# Fitting a nanobody to a DUF3168 protein

The target was a DUF3168 domain-containing protein from Betaproteobacteria, possibly a single domain of a longer chain.

Target sequence: MADPLAWEMALTRAEFLRLLPVAVGDAPFRIDGDGIVSNGGPPPWRIRLEDRPPRAFGPVGIPVLAVTLEVDADGAARDAFIARFLLGYQRAGG

The site combined a helical stretch, Gly75 to Gln90, with a strand running from Leu5 to Glu8. The binder was a 119-residue nanobody, numbered here sequentially along its chain.

Starting sequence: QVQLVESGGGLVQAGGSLRLSCTASGRTSSLYLMAWFRQAPGKEREFLATVNWNAGYTYYMDSVKGRFTISRDKGKNTVYLQMDSLKPEDTAVYYCTAIVYDDGIKMYWGQGTQVTVSS

Computed backbone of the complex, before any changes:
Amino acid sequence: MADPLAWEMALTRAEFLRLLPVAVGDAPFRIDGDGIVSNGGPPPWRIRLEDRPPRAFGPVGIPVLAVTLEVDADGAARDAFIARFLLGYQRAGG
Amino acid sequence: QVQLVESGGGLVQAGGSLRLSCTASGRTSSLYLMAWFRQAPGKEREFLATVNWNAGYTYYMDSVKGRFTISRDKGKNTVYLQMDSLKPEDTAVYYCTAIVYDDGIKMYWGQGTQVTVSS
């Protein structure tokens, strides 16, 4: 099984979840607490979310959401999923 | 930060060929993937192909498999998209992307290059 990808995103948990269906190509999934699991594939995947303290940016705080993504595929199939997934979160400004 | 410069777009007749290039500059030491997307007028941006930067593995969507070839030259930090047997439905703005993974994951985009295929 390939190693998880982990990074931080500048959005709220609610915003992450709102964009998730498109980011995974309208594949069905279920939410269980901080975990999100695909209902099969292709490919099967799992996400964990962790709200972190907001990052200061002048007089405002920027939300920080830690994301861990596991994709149950190797090689080119995993790479393709990741590229398409990241596209789903590029519509937010910035 | 990574900057991407695409080139090679243009007008071509159906059945013709074009070769797109995209050169990455800046902090490129942690390049993970380079990829090509396209967006036709009134449509959502469409993933086409990706190459794993270090391993060289490639992936193609069925719509372009056999007609398009992605390749890279690591020495020039450049990815290519060779497009053969072009069809009018390939008309779109073509975007290069770079995905970097080191202390997080970042997706960078070029400005796009227009490809127009006439009958």
């Amino acid at each position: 099984m390939a190693d998880p990808l982990a990074w931080e995103m500048a959005l709220t948990r609610a915003e992450f979840l709102r964009l998730l269906p498109v980011a995974v190509g309208d594949a069905p999934f279920r939410i269980d607490g901080d975990g999100i699991v695909s209902n099969g594939g292709p490919p099967p995947w799992r996400i964990r979310l962790e709200d972190r303290p907001p990052r200061a940016f002048g007089p405002v705080g920027i939300p920080v959401l830690a994301v861990t993504l596991e994709v149950d595929a190797d090689g080119a199939a995993r790479d393709a999923f990741i590229a398409r997934f990241l596209l789903g979160y590029q519509r937010a400004g910035g | 930060q990574v900057q991407l410069v695409e080139s090679g777009g243009g007008l071509v007749q159906a059945g013709g060929s074009l070769r797109l290039s995209c050169t990455a500059s800046g902090r490129t030491s942690s390049l993970y993937l380079m990829a090509w997307f396209r967006q036709a007028p009134g449509k959502e941006r469409e993933f086409l192909a990706t190459v794993n930067w270090n391993a060289g593995y490639t992936y193609y969507m069925d719509s372009v498999k056999g007609r398009f070839t992605i390749s890279r030259d690591k020495g020039k930090n450049t990815v290519y998209l060779q497009m053969d047997s072009l069809k009018p439905e390939d008309t779109a703005v073509y975007y290069c992307t770079a995905i970097v993974y080191d202390d997080g994951i970042k997706m960078y985009w070029g400005q796009g290059t227009q490809v127009t295929v006439s009958s």

At the start, the nanobody's CDR1 and CDR2 loops gathered around target Asp79, its framework rested on the helix, and CDR3 spanned helix and strand. All structures and effects on binding were computed, not measured. Each trial mutated the reference, meaning the best design up to that point.

## CDR1 and CDR2 around target Asp79

The first trial, p.Tyr57Arg, was predicted to strengthen binding. In CDR2, Tyr57 had made no lasting contact with the target. Arginine formed a salt bridge with target Asp79, hydrogen-bonded to the Gly75 backbone and lay against Gly75 and Ala76. Its reach and positive charge probably suited this acidic spot, and the variant became the reference.

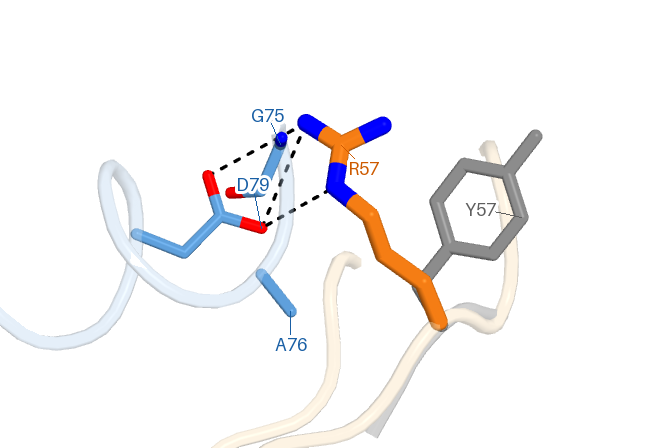
Position 57 in p.Tyr57Arg, with the old side chain in gray, the new one in orange and target Gly75, Ala76 and Asp79 in blue. These views use one predicted model apiece and draw its polar contacts as dashes; the text counts only contacts that most of the models share.

Next, p.Tyr32Phe/p.Gly104Asp also strengthened predicted binding. In CDR1, Phe32 gave up tyrosine's hydrogen bonds to target Arg78 and Asp79 but stayed against Ile82, which binder Leu33 now touched too. In CDR3, Asp104 only grazed target Trp7 and Glu8. Better hydrophobic packing may have outweighed the lost bonds, though neither mutation was tested alone. Both were carried forward.

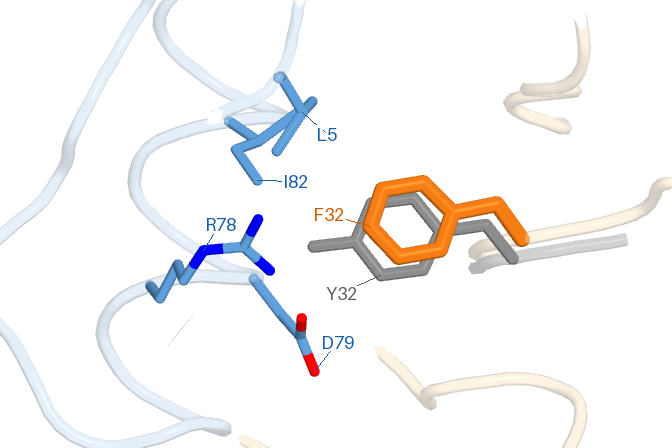
The p.Tyr32Phe mutation beside target Leu5, Arg78, Asp79 and Ile82.

## CDR3 along the strand

With p.Tyr101Lys, predicted binding was essentially unchanged. Like tyrosine, lysine leaned on target Leu5 and hydrogen-bonded to the Ala6 backbone, so a carbon chain with a donor at its tip could apparently replace the ring. Binder Asp103 also gained a backbone-to-backbone hydrogen bond with target Glu8, but the reference stayed as it was.

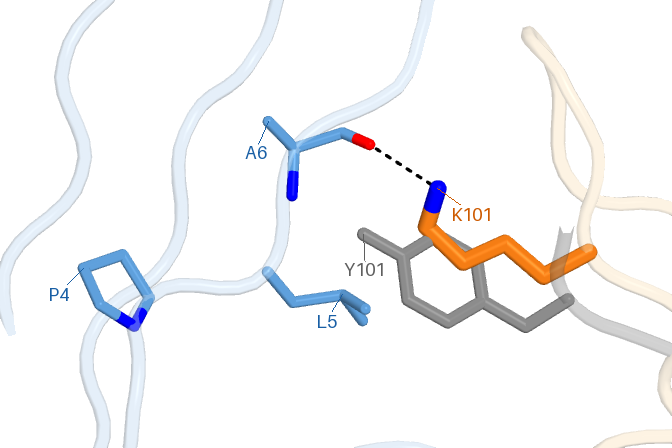
The p.Tyr101Lys mutation near target Pro4, Leu5 and Ala6.

The pair p.Met34Ala/p.Tyr101Lys likewise left modelled binding about level with the reference. Lys101 behaved as before, and CDR1 position 34 had no steady contact as either methionine or alanine. Neither mutation was retained.

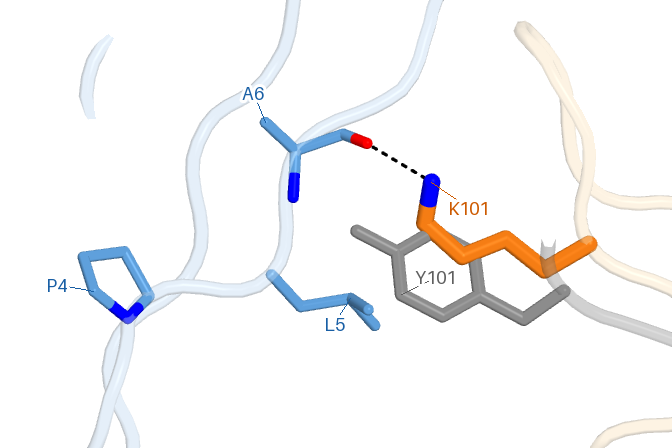
Lysine from p.Tyr101Lys alongside target Pro4, Leu5 and Ala6.

The single mutation p.Asp103Ile was predicted to weaken binding greatly. Both side chains merely brushed target Ala6, and binder Asn52 gained packing against target Asp79, so the contacts did not explain the loss. A hydrophobic residue may have been a poor fit for this part of the loop.

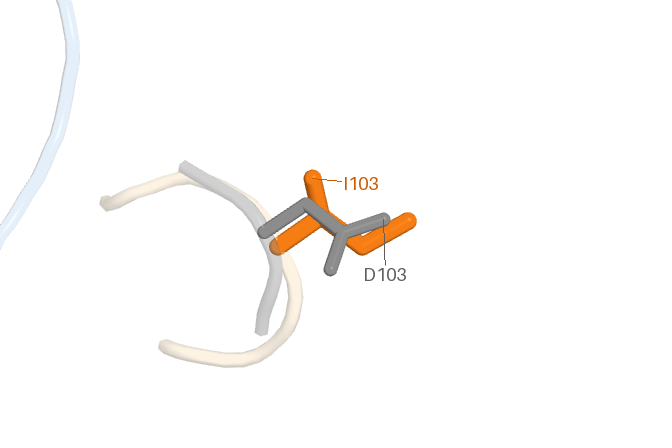
A close-up of p.Asp103Ile, with no target residue near enough to be drawn.

## CDR2 and CDR3 across the site

Predicted binding fell sharply with p.Arg57Ser/p.Tyr59Asn/p.Tyr101Phe. Ser57 lost the salt bridge to target Asp79. Tyr59 had covered target Ala76, Ala77 and Ala80, whereas the smaller asparagine missed Ala77. Phe101 still met target Leu5 but had no hydroxyl to bond with Ala6. Any of these losses could have contributed.

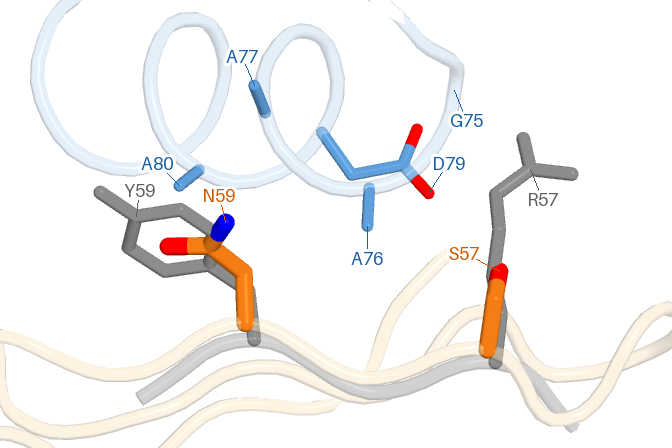
The p.Arg57Ser and p.Tyr59Asn mutations beside target Gly75, Ala76, Ala77, Asp79 and Ala80.

Though chemically conservative, p.Met107Leu was predicted to weaken binding severely. Met107, in CDR3, had rested against target Leu86 and Gln90, and the leucine variant could not be placed reliably on the target. Methionine's flexible, unbranched chain may have fitted where a branched one could not.

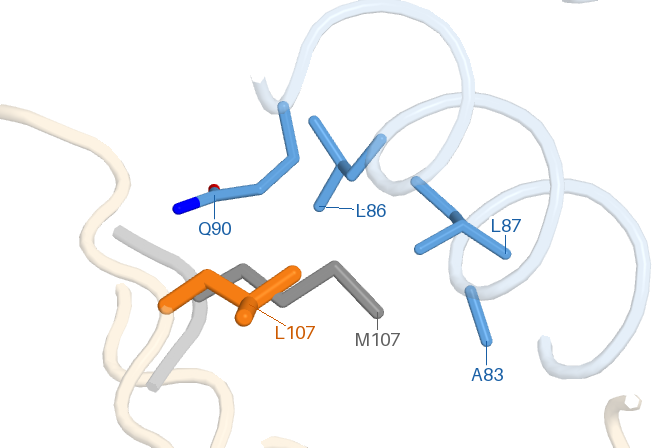
The p.Met107Leu mutation near target Ala83, Leu86, Leu87 and Gln90.

The trial of p.Ile105Lys/p.Met107His also gave much weaker predicted binding, with no dependable pose. Binder Ile105 had bridged target Trp7 and Leu86, with Met107 next to it on Leu86. Charged or polar replacements plausibly suited that hydrophobic patch poorly.

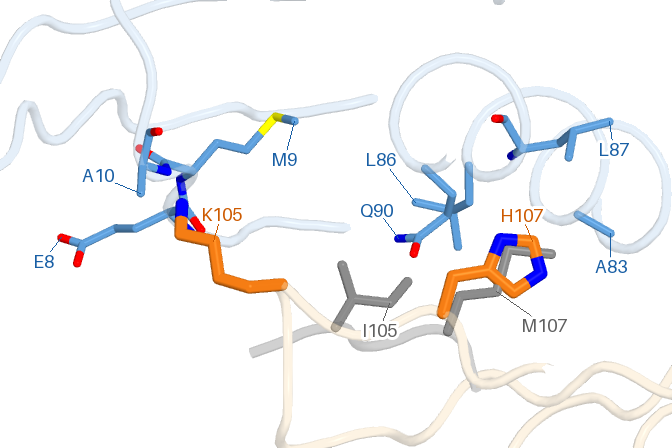
The p.Ile105Lys/p.Met107His variant overlaid on the reference pose, near target Glu8, Leu86, Leu87 and Gln90.

## CDR1 and CDR3 over target Ile82 and Leu86

For p.Phe32Lys/p.Asp103Tyr, the prediction was a large loss of binding, and the arrangement of the complex was uncertain. Lysine replaced the ring that had lain on target Ile82, while tyrosine added bulk where Asp103 had hardly touched the target. Their effects could not be separated.

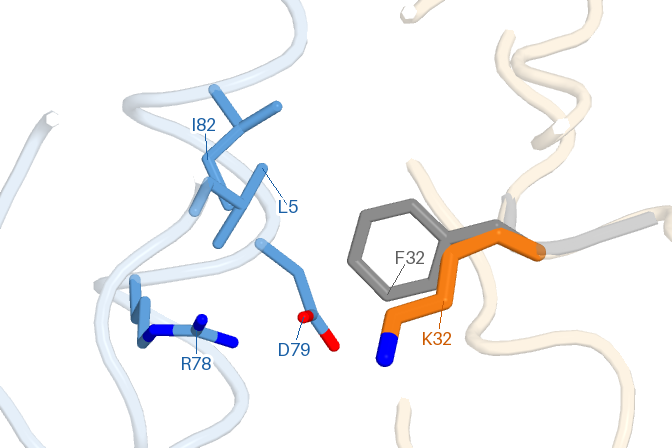
The p.Phe32Lys mutation overlaid on the reference pose, with target Leu5, Arg78, Asp79 and Ile82.

Combining p.Asn52Asp/p.Ile99Leu/p.Tyr101Leu weakened modelled binding drastically and yielded no trustworthy pose. Asn52, in CDR2, had hydrogen-bonded to target Asp79, which an aspartate might instead repel. In CDR3, Leu99 reshaped a side chain that had sat on target Ala83 and Leu86, and Leu101 had no donor for the Ala6 backbone.

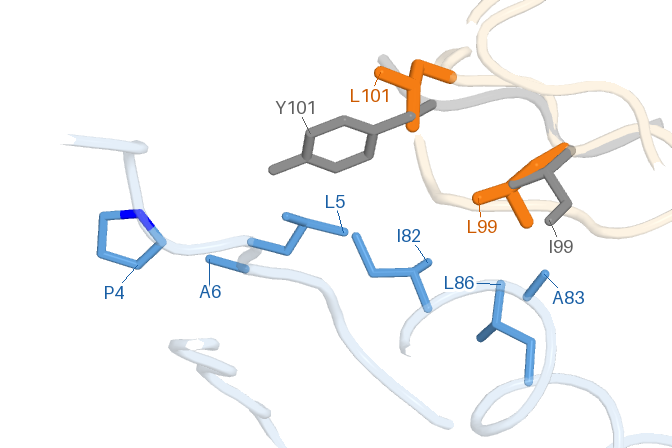
The p.Ile99Leu and p.Tyr101Leu mutations overlaid on the reference pose, near target Leu5, Ala6, Ala83 and Leu86.

A steep drop in predicted binding followed p.Met107Arg. Arginine still reached target Leu86 but lost Gln90, while binder Ile105 picked up target Leu5. Taken with the leucine result, this suggested that both the shape and the nonpolar character of methionine mattered.

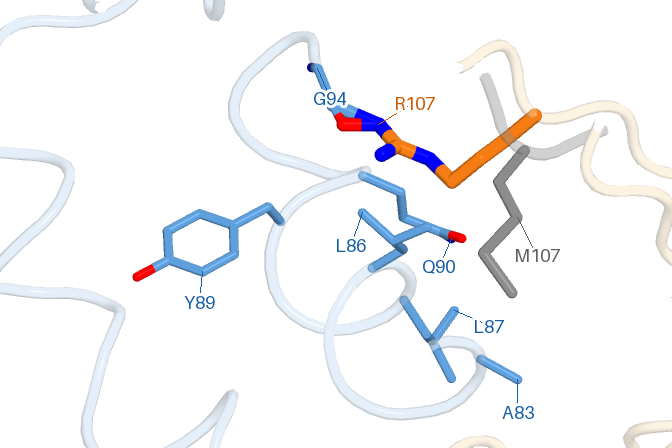
The p.Met107Arg mutation among target Leu86, Leu87, Tyr89 and Gln90.

On its own, p.Ile99Asn was predicted to weaken binding substantially. No reliable pose emerged, but isoleucine's former partners, target Ala83 and Leu86, offered a likely reason: their hydrocarbon side chains could not satisfy a polar amide.

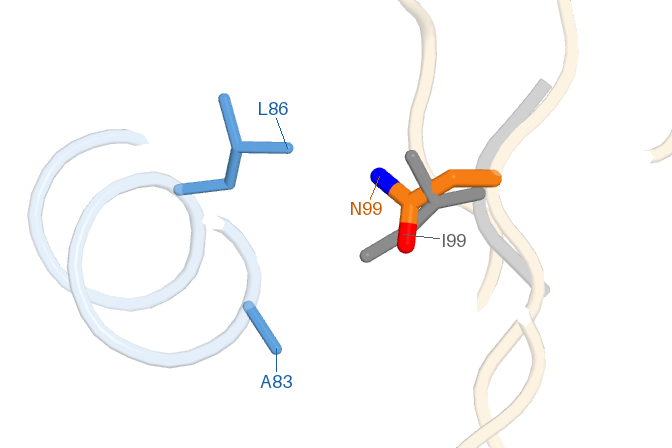
The p.Ile99Asn mutation overlaid on the reference pose, facing target Ala83 and Leu86.

Binding was expected to be far weaker with p.Phe32Gln/p.Leu33Ala/p.Ile99Leu, whose position on the target was unresolved. Binder Phe32 and Leu33 had both covered target Ile82, with Leu33 also against Asp79. Making one polar and shortening the other probably reduced that cover, although Leu99 may have shared responsibility.

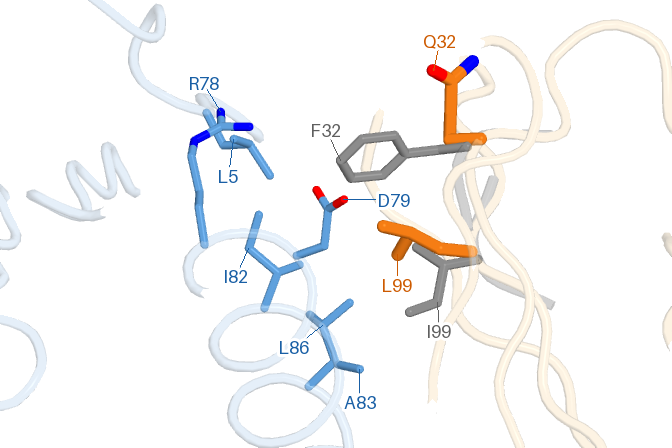
The p.Phe32Gln and p.Ile99Leu mutations overlaid on the reference pose, near target Asp79, Ile82, Ala83 and Leu86.

The pairing p.Phe32Gly/p.Tyr101Glu was likewise predicted to weaken binding heavily, without a convincing pose. Glycine left no side chain to meet target Ile82. Glutamate, normally only a hydrogen-bond acceptor, was unlikely to reproduce tyrosine's bond to the target Ala6 backbone.

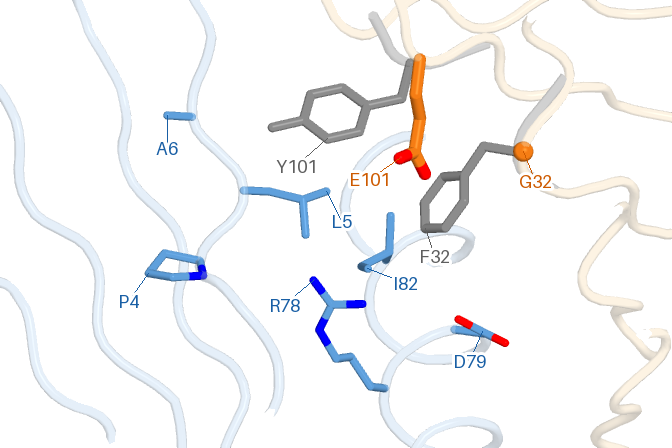
The p.Phe32Gly/p.Tyr101Glu variant overlaid on the reference pose, with target Leu5, Ala6, Asp79 and Ile82.

## From the helix to the strand edge

Modelled binding dropped a long way with p.Arg57Met/p.Ile99Gln, and the complex could not be modelled with confidence. Met57 kept much of arginine's length but had no charge to pair with target Asp79. Gln99, like asparagine earlier, put an amide where isoleucine had met target Ala83 and Leu86.

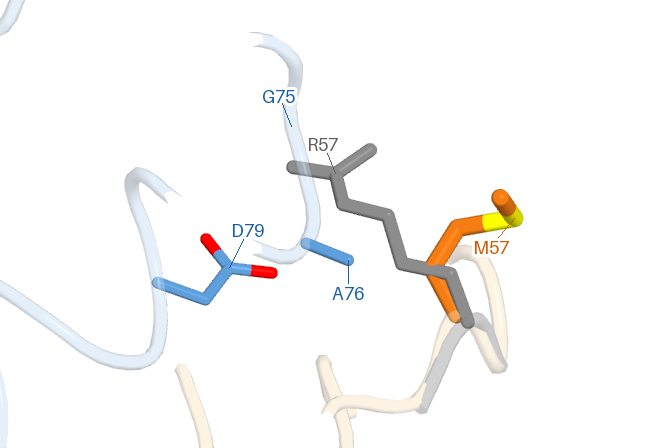
The p.Arg57Met mutation overlaid on the reference pose, beside target Gly75, Ala76 and Asp79.

Tested alone, p.Tyr101Phe was predicted to weaken binding greatly. The ring remained against target Leu5, but the hydrogen bond to the Ala6 backbone disappeared with the hydroxyl. Since lysine had preserved both that bond and predicted binding, a donor seemed to matter more here than an aromatic ring.

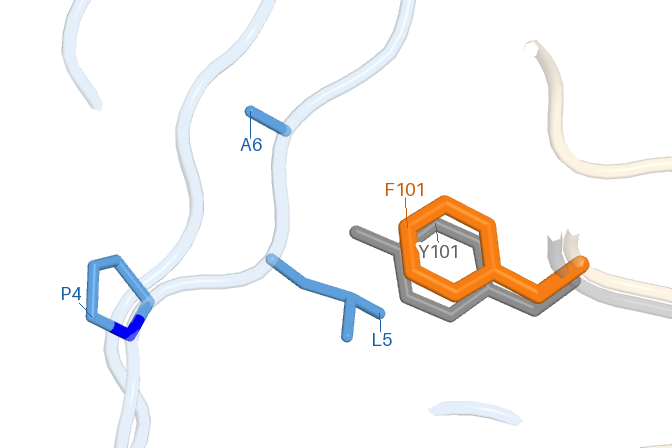
The p.Tyr101Phe mutation next to target Pro4, Leu5 and Ala6.

The CDR3 combination p.Tyr101Lys/p.Asp103Thr/p.Lys106Arg was predicted to strengthen binding. Lys101 maintained the contacts with target Leu5 and Ala6. Thr103 lay against target Glu8 and formed a backbone-to-backbone hydrogen bond with it, while binder Phe32 gained contact with target Leu5. Position 106 made no steady contact before or after.

Lys101 alone had already brought the Glu8 bond without a predicted gain, so threonine's packing, or the removal of a negative charge near Glu8, may have made the difference. An indirect effect of Arg106 remained possible. All three mutations entered the reference.

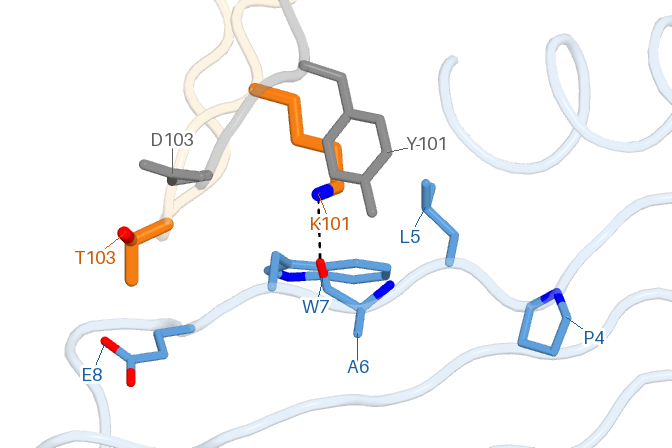
The p.Tyr101Lys and p.Asp103Thr mutations along target Pro4 to Glu8.

Against this new reference, p.Leu33Phe/p.Thr50Asn/p.Asp104Gln produced far weaker predicted binding and no credible pose. Binder Leu33 had fitted against target Asp79 and Ile82, and Thr50, in CDR2, against Asp79 and Ala80. A larger ring and an amide may have disturbed that fit. Asp104 had only skimmed the strand, leaving the part played by Gln104 unclear.

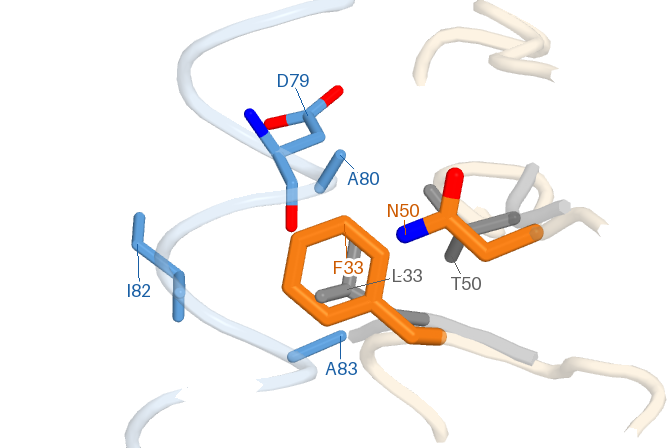
The p.Leu33Phe and p.Thr50Asn mutations overlaid on the reference pose, with target Asp79, Ala80, Ile82 and Ala83.

The trial of p.Arg57Ser/p.Thr103Ser was predicted to weaken binding. Ser57 scarcely reached target Asp79, losing the salt bridge and the contacts with Gly75 and Ala76. Ser103 kept the backbone bond to target Glu8 but lacked threonine's packing there. Both shorter side chains gave up contacts, and the reference stood.

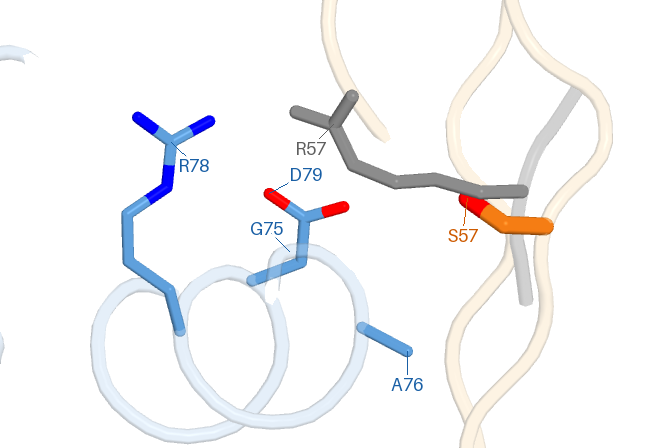
The p.Arg57Ser mutation near target Gly75, Ala76, Arg78 and Asp79.

## The whole interface

The best design was p.Tyr32Phe/p.Tyr57Arg/p.Tyr101Lys/p.Asp103Thr/p.Gly104Asp/p.Lys106Arg. It was predicted to bind far more strongly than the starting nanobody, with a confidently modelled interface.

Final sequence: QVQLVESGGGLVQAGGSLRLSCTASGRTSSLFLMAWFRQAPGKEREFLATVNWNAGRTYYMDSVKGRFTISRDKGKNTVYLQMDSLKPEDTAVYYCTAIVKDTDIRMYWGQGTQVTVSS

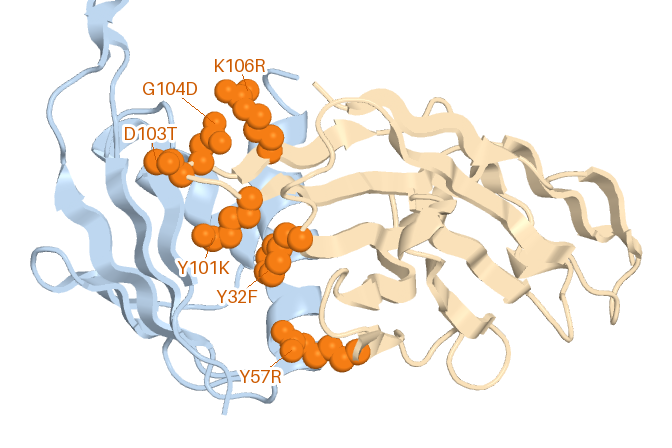
The final complex, with the target in pale blue, the binder in pale orange and side chains that differ from the start as orange spheres.

Around target Asp79, the predictions favored a long, positive side chain at binder position 57, even with target Arg78 nearby. Binder Asn52 supplied a hydrogen bond, while Leu33, Thr50 and Tyr59 covered the surrounding helix. These residues, like Phe32, which ended up against target Leu5, were only changed in combinations, so their individual importance was less certain.

Farther along the helix, the models favored nonpolar side chains of the right shape: binder Ile99, Ile105 and Met107 around target Leu86. The framework completed the patch, with Phe37 and Trp109 on target Leu87 and Phe47 on Ala80, Ala83 and Arg84, though those residues were never varied. On the strand, the preference was for a long hydrogen-bond donor at binder position 101, either tyrosine or lysine, and a small polar residue at 103, with threonine in the best design.

The predictions argued against polar replacements at binder positions 99 and 107, branching at 107, bulky hydrophobic residues at 103, and losing either the salt bridge to target Asp79 or the hydrogen bond to the Ala6 backbone.